# Minibinder replacements against a MazG catalytic core domain

The target is the NTP pyrophosphohydrolase MazG putative catalytic core domain-containing protein from Myxococcota.

Target sequence: MKASVIRKLAKEHTLEELEAGAESIAENETDTLGVEGDDLGEKLTHVMLAIRIVSRMNAGEDLKDAFRAEMSAVREILENE

Starting binder: MRLFRLLEKVAKFFVRRFKENGLGELAEKLEELLERLMEEEEREEEDEEEIFNKFLTVMAAIAYAFRQMRSIRKKAKQ

Folding the sequences together gives this model.
Amino acid sequence: MKASVIRKLAKEHTLEELEAGAESIAENETDTLGVEGDDLGEKLTHVMLAIRIVSRMNAGEDLKDAFRAEMSAVREILENE
Amino acid sequence: MRLFRLLEKVAKFFVRRFKENGLGELAEKLEELLERLMEEEEREEEDEEEIFNKFLTVMAAIAYAFRQMRSIRKKAKQ
Repeated sequence: MKASVIRKLAKEHTLEELEAGAESIAENETDTLGVEGDDLGEKLTHVMLAIRIVSRMNAGEDLKDAFRAEMSAVREILENE
Repeated sequence: MRLFRLLEKVAKFFVRRFKENGLGELAEKLEELLERLMEEEEREEEDEEEIFNKFLTVMAAIAYAFRQMRSIRKKAKQ
């Protein structure tokens, strides 16, 4: 999981584009967004986190704050489970 | 497209990949998580913030499973 990949996706795409991209990977095994990486599973994980970040930004959060909040939440879950 | 429908498709994608890669126990764990999310939808709990929190939980579980796979493979190759 690479923060730079997630941040790039959140900056370059609208929520609708990210959702369509995630659906294409999940249903058609096709990456329409050009996500970095070789593994479709890892690509999909990055797209889904970017969706969360962009949703926060659409609600008025700054990208930097939204990114930090999501990455902190993911890190806490990983360390406590 | 609603977030629940996308989450369902994503979860099914990973369940299939886990089964194909011999990770049946992880696939069962993810199926249980998906069933719980679908039960919450049936109860008409359509709060988008709760949906996003459940989505984050699913993504963290998937990331954890991949990290455990990498650790196991590294130990097995001595």

All structures and binding effects here are predictions from modelled interfaces, not measurements.

## Helices 1 and 3 around target Leu44 and Met48

The candidate p.Leu6Met + p.Val10Leu + p.Phe13Met + p.Phe55Arg seems to hurt predicted binding badly. In the starting parent, all four positions lie against target Leu44 or Met48. No reliable pose emerges, but removing two rings and bringing a charge toward this nonpolar patch could explain the loss.

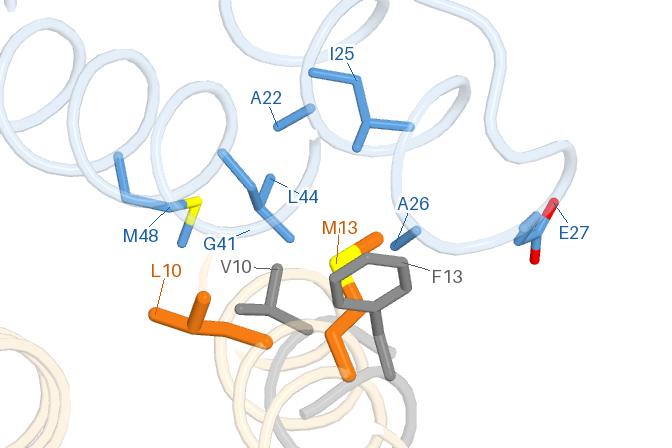
Replacements p.Phe13Met and p.Val10Leu on the parent's pose near target Leu44 and Met48, with old side chains gray, new ones orange and target residues blue. Each close-up shows one of several predicted models, with close polar atoms joined by dashes; a bond that most other predictions lack is treated as absent in the text.

Predicted binding under p.Leu6Ile + p.Phe14Tyr + p.Phe66Asn + p.Arg67Met is roughly preserved, and the parent stays. Binder Ile6 keeps target Glu19 but loses Ala22, Glu23 and Met48, while binder Tyr14 and Asn66 hydrogen-bond to target Thr45 and the Gly41 backbone. The polar gains may offset the lost packing.

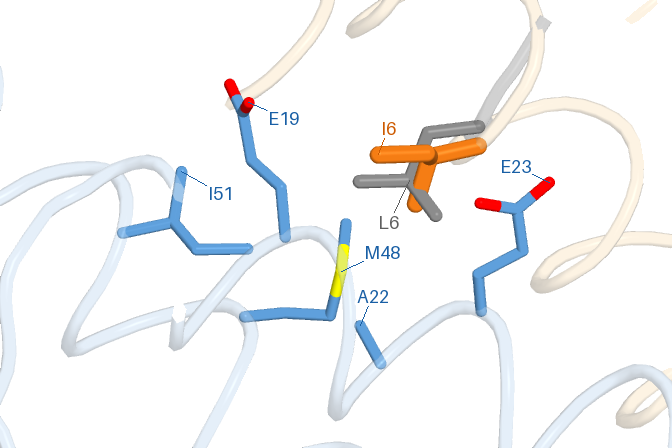
Replacement p.Leu6Ile near target Glu19, Ala22 and Met48.

The p.Lys9Arg + p.Phe52Leu + p.Phe55Tyr + p.Leu56Ile candidate is predicted to bind about as well as the parent and is not kept. Binder Arg9, still positive, retains the salt bridges to target Glu23 and Glu27. Binder Tyr55 adds a hydrogen bond to the target's Met48 backbone, and Ile56 meets target Ala73 and Ile77, without net benefit.

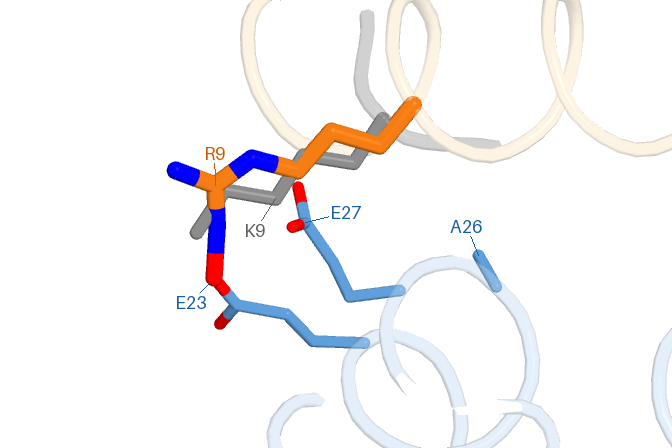
Replacement p.Lys9Arg beside target Glu23 and Glu27.

It seems that p.Met1Tyr + p.Phe14Leu + p.Arg16Asp + p.Asn53Gln, placed in the parent, is unfavorable to predicted binding. The new pose is uncertain. Leucine may cover target Gly41 and Leu44 less fully than the binder's Phe14 ring does, and aspartate may suit this acidic side of the target poorly.

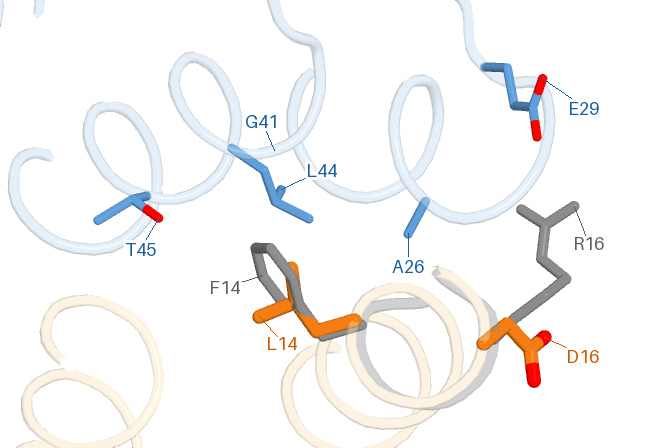
Replacements p.Phe14Leu and p.Arg16Asp near target Glu29, Gly41 and Leu44.

Swap in p.Lys9Tyr + p.Arg16Ser + p.Arg17Ile + p.Met59Glu and the binder is predicted to end up much weaker, with no dependable pose. The binder charges that pair Lys9 with target Glu23 and Glu27, and Arg17 with target Asp39, are gone. Glutamate is also probably costly to bury where binder Met59 rests on target Thr45 and Met48.

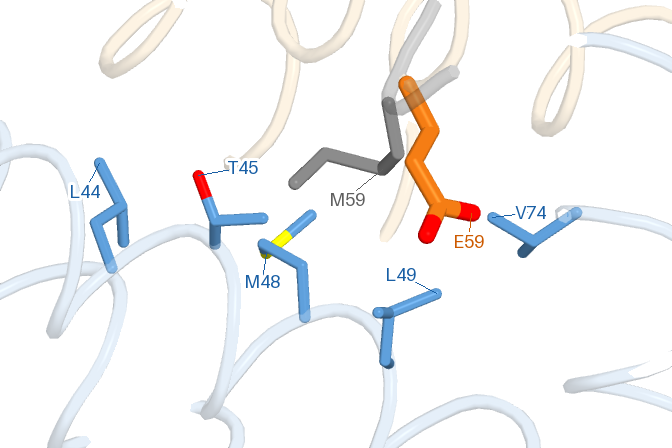
Replacement p.Met59Glu on the parent's pose near target Thr45 and Met48.

Under p.Val10Arg + p.Phe52Trp + p.Ile62Thr + p.Ala63Arg, predicted affinity moves sharply downward. Binder Val10 sits against target Leu44 and Met48, which offer nothing to balance an arginine's charge. That is a plausible cause, though the binder cannot be placed reliably and the other replacements may contribute.

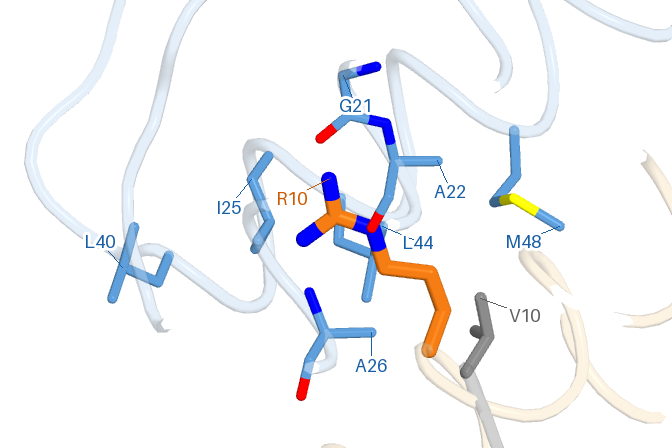
Replacement p.Val10Arg on the parent's pose near target Leu44 and Met48.

## The surface from target Leu44 to Ile77

The set p.Met1Tyr + p.Phe52Tyr + p.Leu56Phe + p.Ala60Thr seems hardly to matter for predicted binding, so the starting design remains the parent. Binder Phe56 spreads over target Glu70, Ala73, Val74 and Ile77, a surface leucine only grazes. Meanwhile binder Tyr64 loses target Leu78, perhaps cancelling the gain.

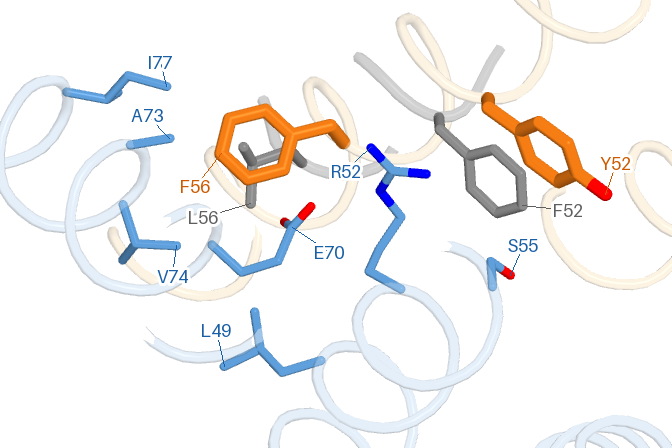
Replacements p.Leu56Phe and p.Phe52Tyr near target Arg52, Val74 and Ile77.

Predicted binding under p.Val10Ile + p.Glu41Ile + p.Val58Ile + p.Ile72Leu is greatly improved, and this candidate becomes the parent. The pose shifts: binder Ile58 reaches target Ile77, Phe14 gains target Met48, Leu56 gains target Ile51, and Asn53 forms a backbone hydrogen bond with target Arg52. Some packing goes, including binder Phe52 against target Arg52.

Binder Ile10 itself only brushes the patch that valine rests on, and binder Ile41 and Leu72 make no lasting target contact. The benefit may therefore come from reseating the helices, and no single replacement can take the credit.

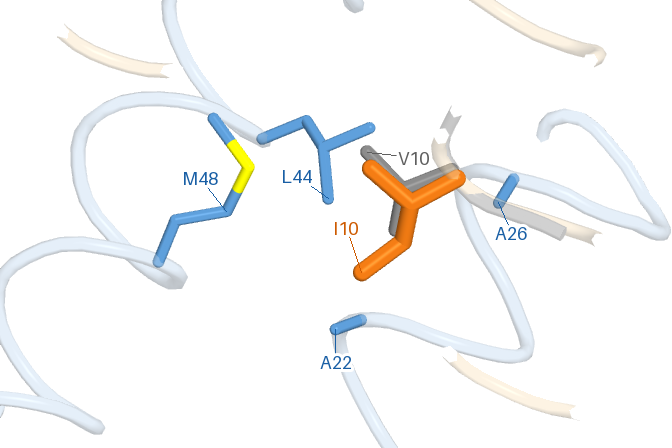
Replacement p.Val10Ile near target Ala22, Ala26, Leu44 and Met48.

## The target's Leu44 patch and Arg52 region

The p.Phe13Leu + p.Arg17Ala + p.Leu56Arg + p.Tyr64Phe candidate is predicted to be a far worse binder than its parent and has no trustworthy pose. Binder Phe13 spans target Ile25, Ala26, Leu40, Gly41 and Leu44, probably more than leucine can cover. Binder Leu56 lies on target Met48, Ile51 and Arg52, where arginine risks both burial and repulsion.

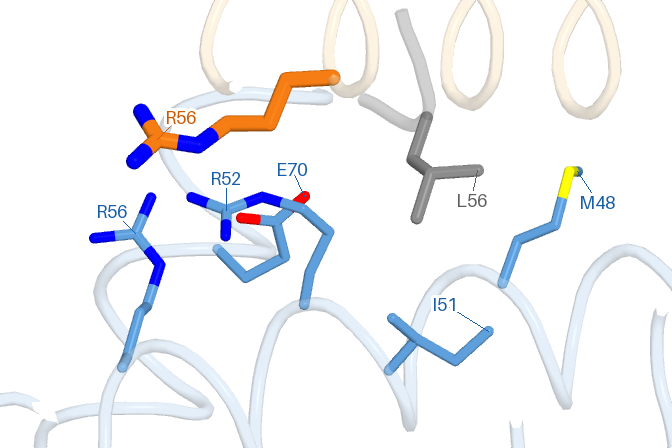
Replacement p.Leu56Arg on the parent's pose near target Met48, Ile51 and Arg52.

It seems that p.Leu3Glu + p.Ile10Val + p.Phe13Val + p.Asn53Lys is strongly unfavorable to predicted binding. The binder sits differently, with Val13 reaching only target Ala26 and Glu27, and position 53 losing its hydrogen bonds to target Arg52. New salt bridges, from binder Glu3 to target Arg52 and binder Lys53 to target Glu81, apparently cannot compensate.

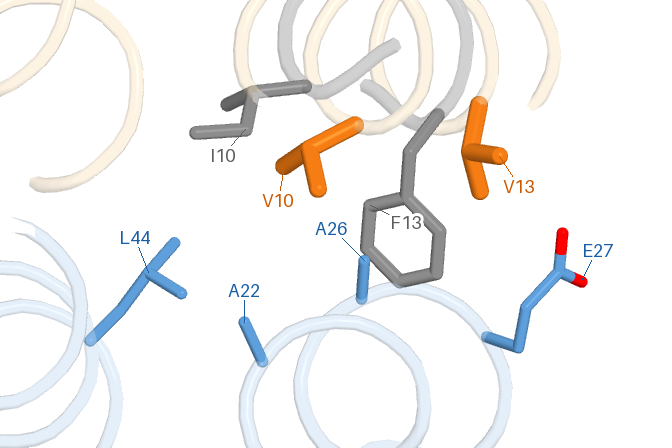
Replacements p.Phe13Val and p.Ile10Val near target Ala26, Glu27 and Leu44, with the parent overlaid on the new pose.

Swap in p.Arg16Lys + p.Leu56Tyr + p.Thr57Ser + p.Ile58Phe and the expected result is a much weaker binder. Binder Thr57 hydrogen-bonds to target Arg52 and Glu70 while contacting Ala73, Val74 and Ile77. Serine keeps almost none of this, perhaps for want of the methyl group, although binder Tyr56 now bonds to target Glu70. Binder Phe58 also leaves target Ile77, and Lys16 lacks arginine's salt bridge to target Glu29.

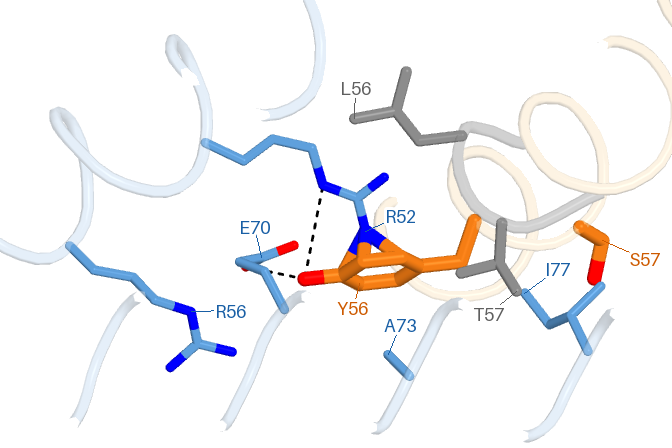
Replacements p.Leu56Tyr and p.Thr57Ser near target Arg52, Glu70 and Ile77, with the parent overlaid on the new pose.

Under p.Ile10Glu + p.Phe52Asn + p.Asn53Thr + p.Ala61Gly, computed affinity falls steeply and the pose is unresolved. Glutamate would point a charge toward target Leu44 and Met48. Glycine removes the methyl that binder Ala61 sets against target Ile77 and Leu78, and may also loosen helix 3.

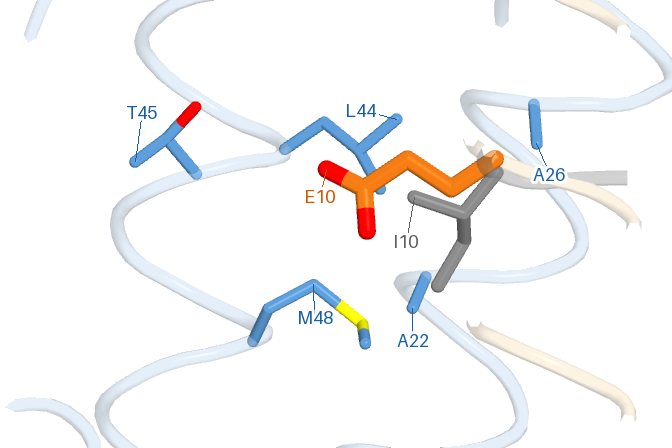
Replacement p.Ile10Glu near target Leu44 and Met48.

The combination p.Phe13Ile + p.Thr57His + p.Ile58Leu + p.Tyr64Lys seems to hurt modelled binding severely. In a changed pose, binder Ile13 reaches only target Ala26 and Glu27, as valine does, suggesting that branched side chains cannot stand in for the ring. Binder His57 bonds to target Glu81 instead of Arg52 and Glu70, and binder positions 58 and 64 disengage.

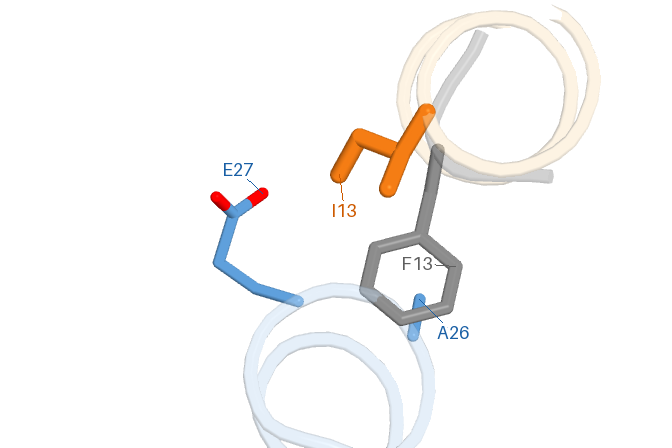
Replacement p.Phe13Ile near target Ala26 and Glu27, with the parent overlaid on the new pose.

## The acidic rim and the middle of helix 3

Predicted binding under p.Arg2Lys + p.Arg16Gln + p.Phe52Arg + p.Ala65Val is heavily impaired. Neutral Gln16 on the binder loses the salt bridge to target Glu29, and the binder's new Arg52 comes near the target's own Arg52. Repulsion there might explain why binder Leu56 slips off target Met48 and Ile51, and why Thr57 loses its hydrogen bond to target Glu70.

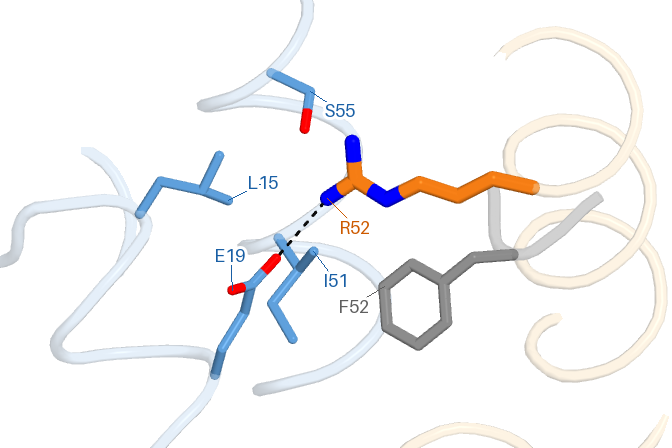
Replacement p.Phe52Arg near target Glu19, Ile51 and Ser55.

The p.Lys9Arg + p.Arg16Asp + p.Arg17Leu + p.Tyr64Val candidate is expected to be about as good a binder as the parent, which stays. Binder Arg9 holds target Glu23 and Glu27, and the smaller Val64 still reaches target Met1 and Leu78. Binder Asp16 gives up the bridge to target Glu29, so that bridge looks dispensable and is unlikely to explain the previous drop alone.

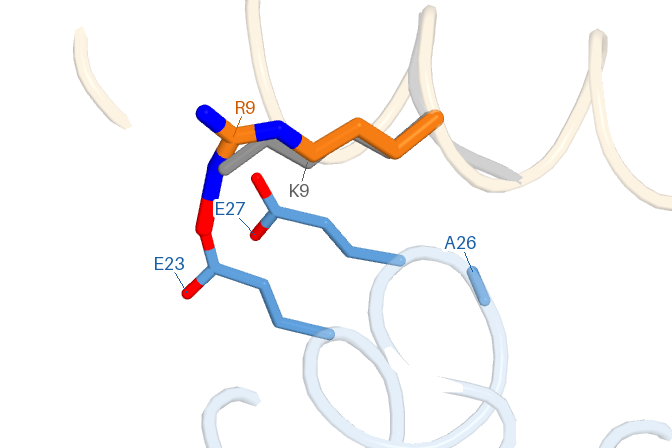
Replacement p.Lys9Arg near target Glu23, Ala26 and Glu27.

It seems that p.Phe14Met + p.Phe52Met + p.Leu56Met + p.Ala60Leu is unfavorable to computed binding. Binder Leu60 adds target Met48 and Val74 to alanine's contact with Leu49. However, binder Met14 loses target Leu44 and Met48, and Met56 loses target Ile51, so flexible methionines may fit these surfaces less well.

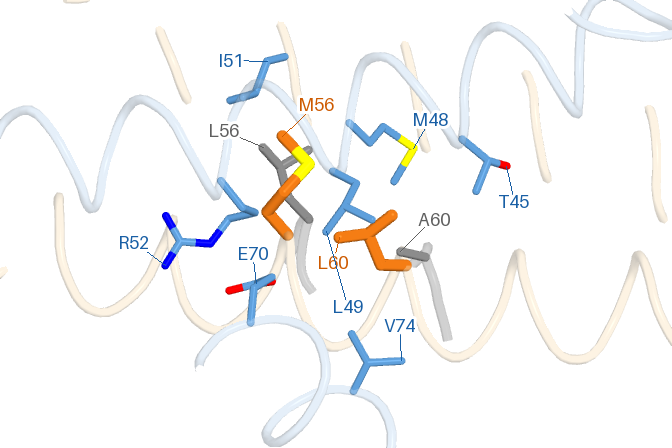
Replacements p.Ala60Leu and p.Leu56Met near target Met48, Leu49 and Val74.

Swap in p.Met1Ser + p.Ile51Ala + p.Asn53Gln + p.Tyr64Ile and the binder is predicted to end up stronger, becoming the new parent. Binder Gln53 still hydrogen-bonds to target Arg52, though the backbone bond goes, and Ile64 keeps target Met1 but loses Leu78. Binder Ser1 and Ala51 have no persistent target partner. These contacts do not explain the gain.

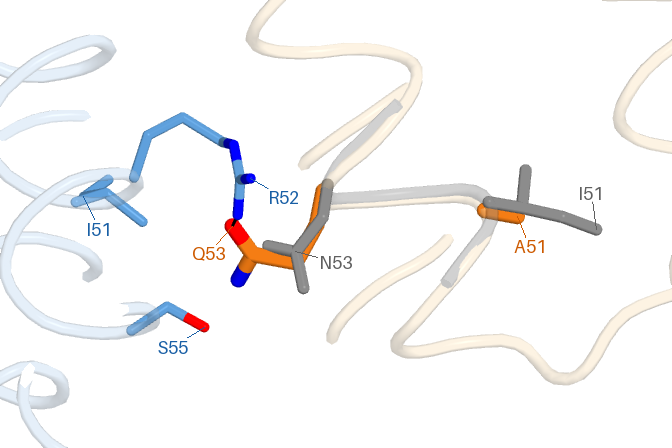
Replacements p.Asn53Gln and p.Ile51Ala near target Ile51, Arg52 and Ser55.

## Helix 1 rings and helix 3 hydrogen bonds

Under p.Phe13Gln + p.Arg17Asp + p.Thr57Val + p.Arg70Glu, predicted affinity moves downward. Binder Gln13 keeps only target Ala26 and Leu44 from the ring's footprint. Binder Val57 resembles threonine in shape and contacts target Arg52, Ala73 and Ile77, but has no hydroxyl to bond with Arg52 and Glu70. Either loss could contribute.

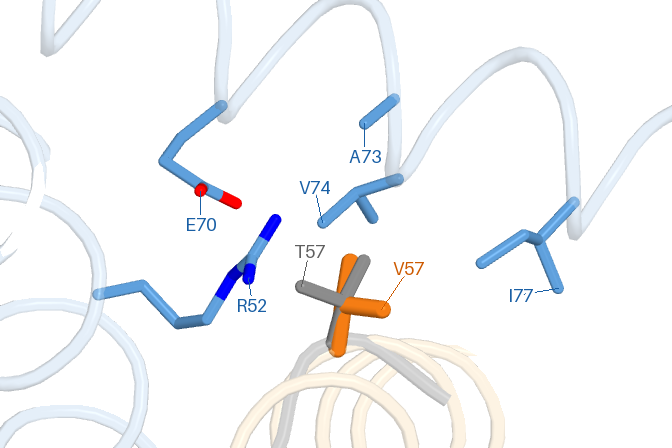
Replacement p.Thr57Val near target Arg52, Glu70 and Ala73.

The set p.Phe13His + p.Phe14Tyr + p.Gln53Met + p.Ala61Val seems to hurt predicted binding greatly, leaving no credible pose. Histidine may be too polar for the target's Leu44 patch, methionine cannot reproduce glutamine's hydrogen bond to target Arg52, and valine may crowd target Ile77 and Leu78. Binder Tyr14 is a weaker suspect, since an earlier candidate tolerates it.

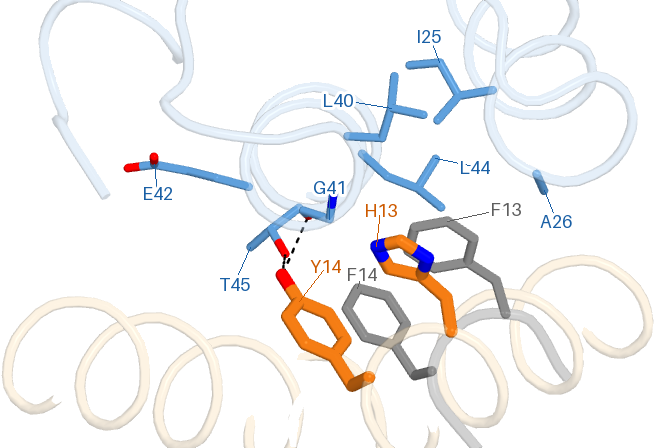
Replacements p.Phe13His and p.Phe14Tyr near target Ile25, Leu40 and Leu44.

## The whole interface

The best design combines p.Val10Ile + p.Glu41Ile + p.Val58Ile + p.Ile72Leu with p.Met1Ser + p.Ile51Ala + p.Asn53Gln + p.Tyr64Ile, and is predicted to bind far better than the start, in a confidently modelled pose.

Final binder: SRLFRLLEKIAKFFVRRFKENGLGELAEKLEELLERLMEEIEREEEDEEEAFQKFLTIMAAIAIAFRQMRSLRKKAKQ

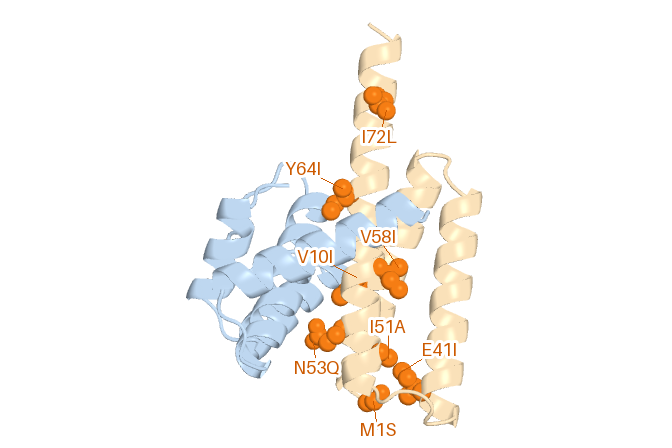
The final complex, with the target pale blue, the binder pale orange and side chains that differ from the start as orange spheres.

On binder helix 1, the predictions favor Phe13 and an aromatic residue at 14 over the target's Leu44 patch, with nonpolar Ile10 alongside. Every candidate replacing Phe13 fares worse, although none changes it alone. Lysine or arginine at binder position 9 suits target Glu23 and Glu27.

On helix 3, they favor an amide at 53 for target Arg52, and Thr57 for target Arg52 and Glu70. Nonpolar Leu56 and Met59 cover target Met48, small Ala60 and Ala61 fit against target Leu49, Ile77 and Leu78, and Arg67 pairs with target Asp38, Asp39 and Glu42. Binder position 64 accepts smaller nonpolar side chains.

Allowing for the grouped replacements, the predictions argue against charges at binder positions 10, 56 and 59, arginine at 52, losing the rings at 13 and 14, and giving up threonine at 57.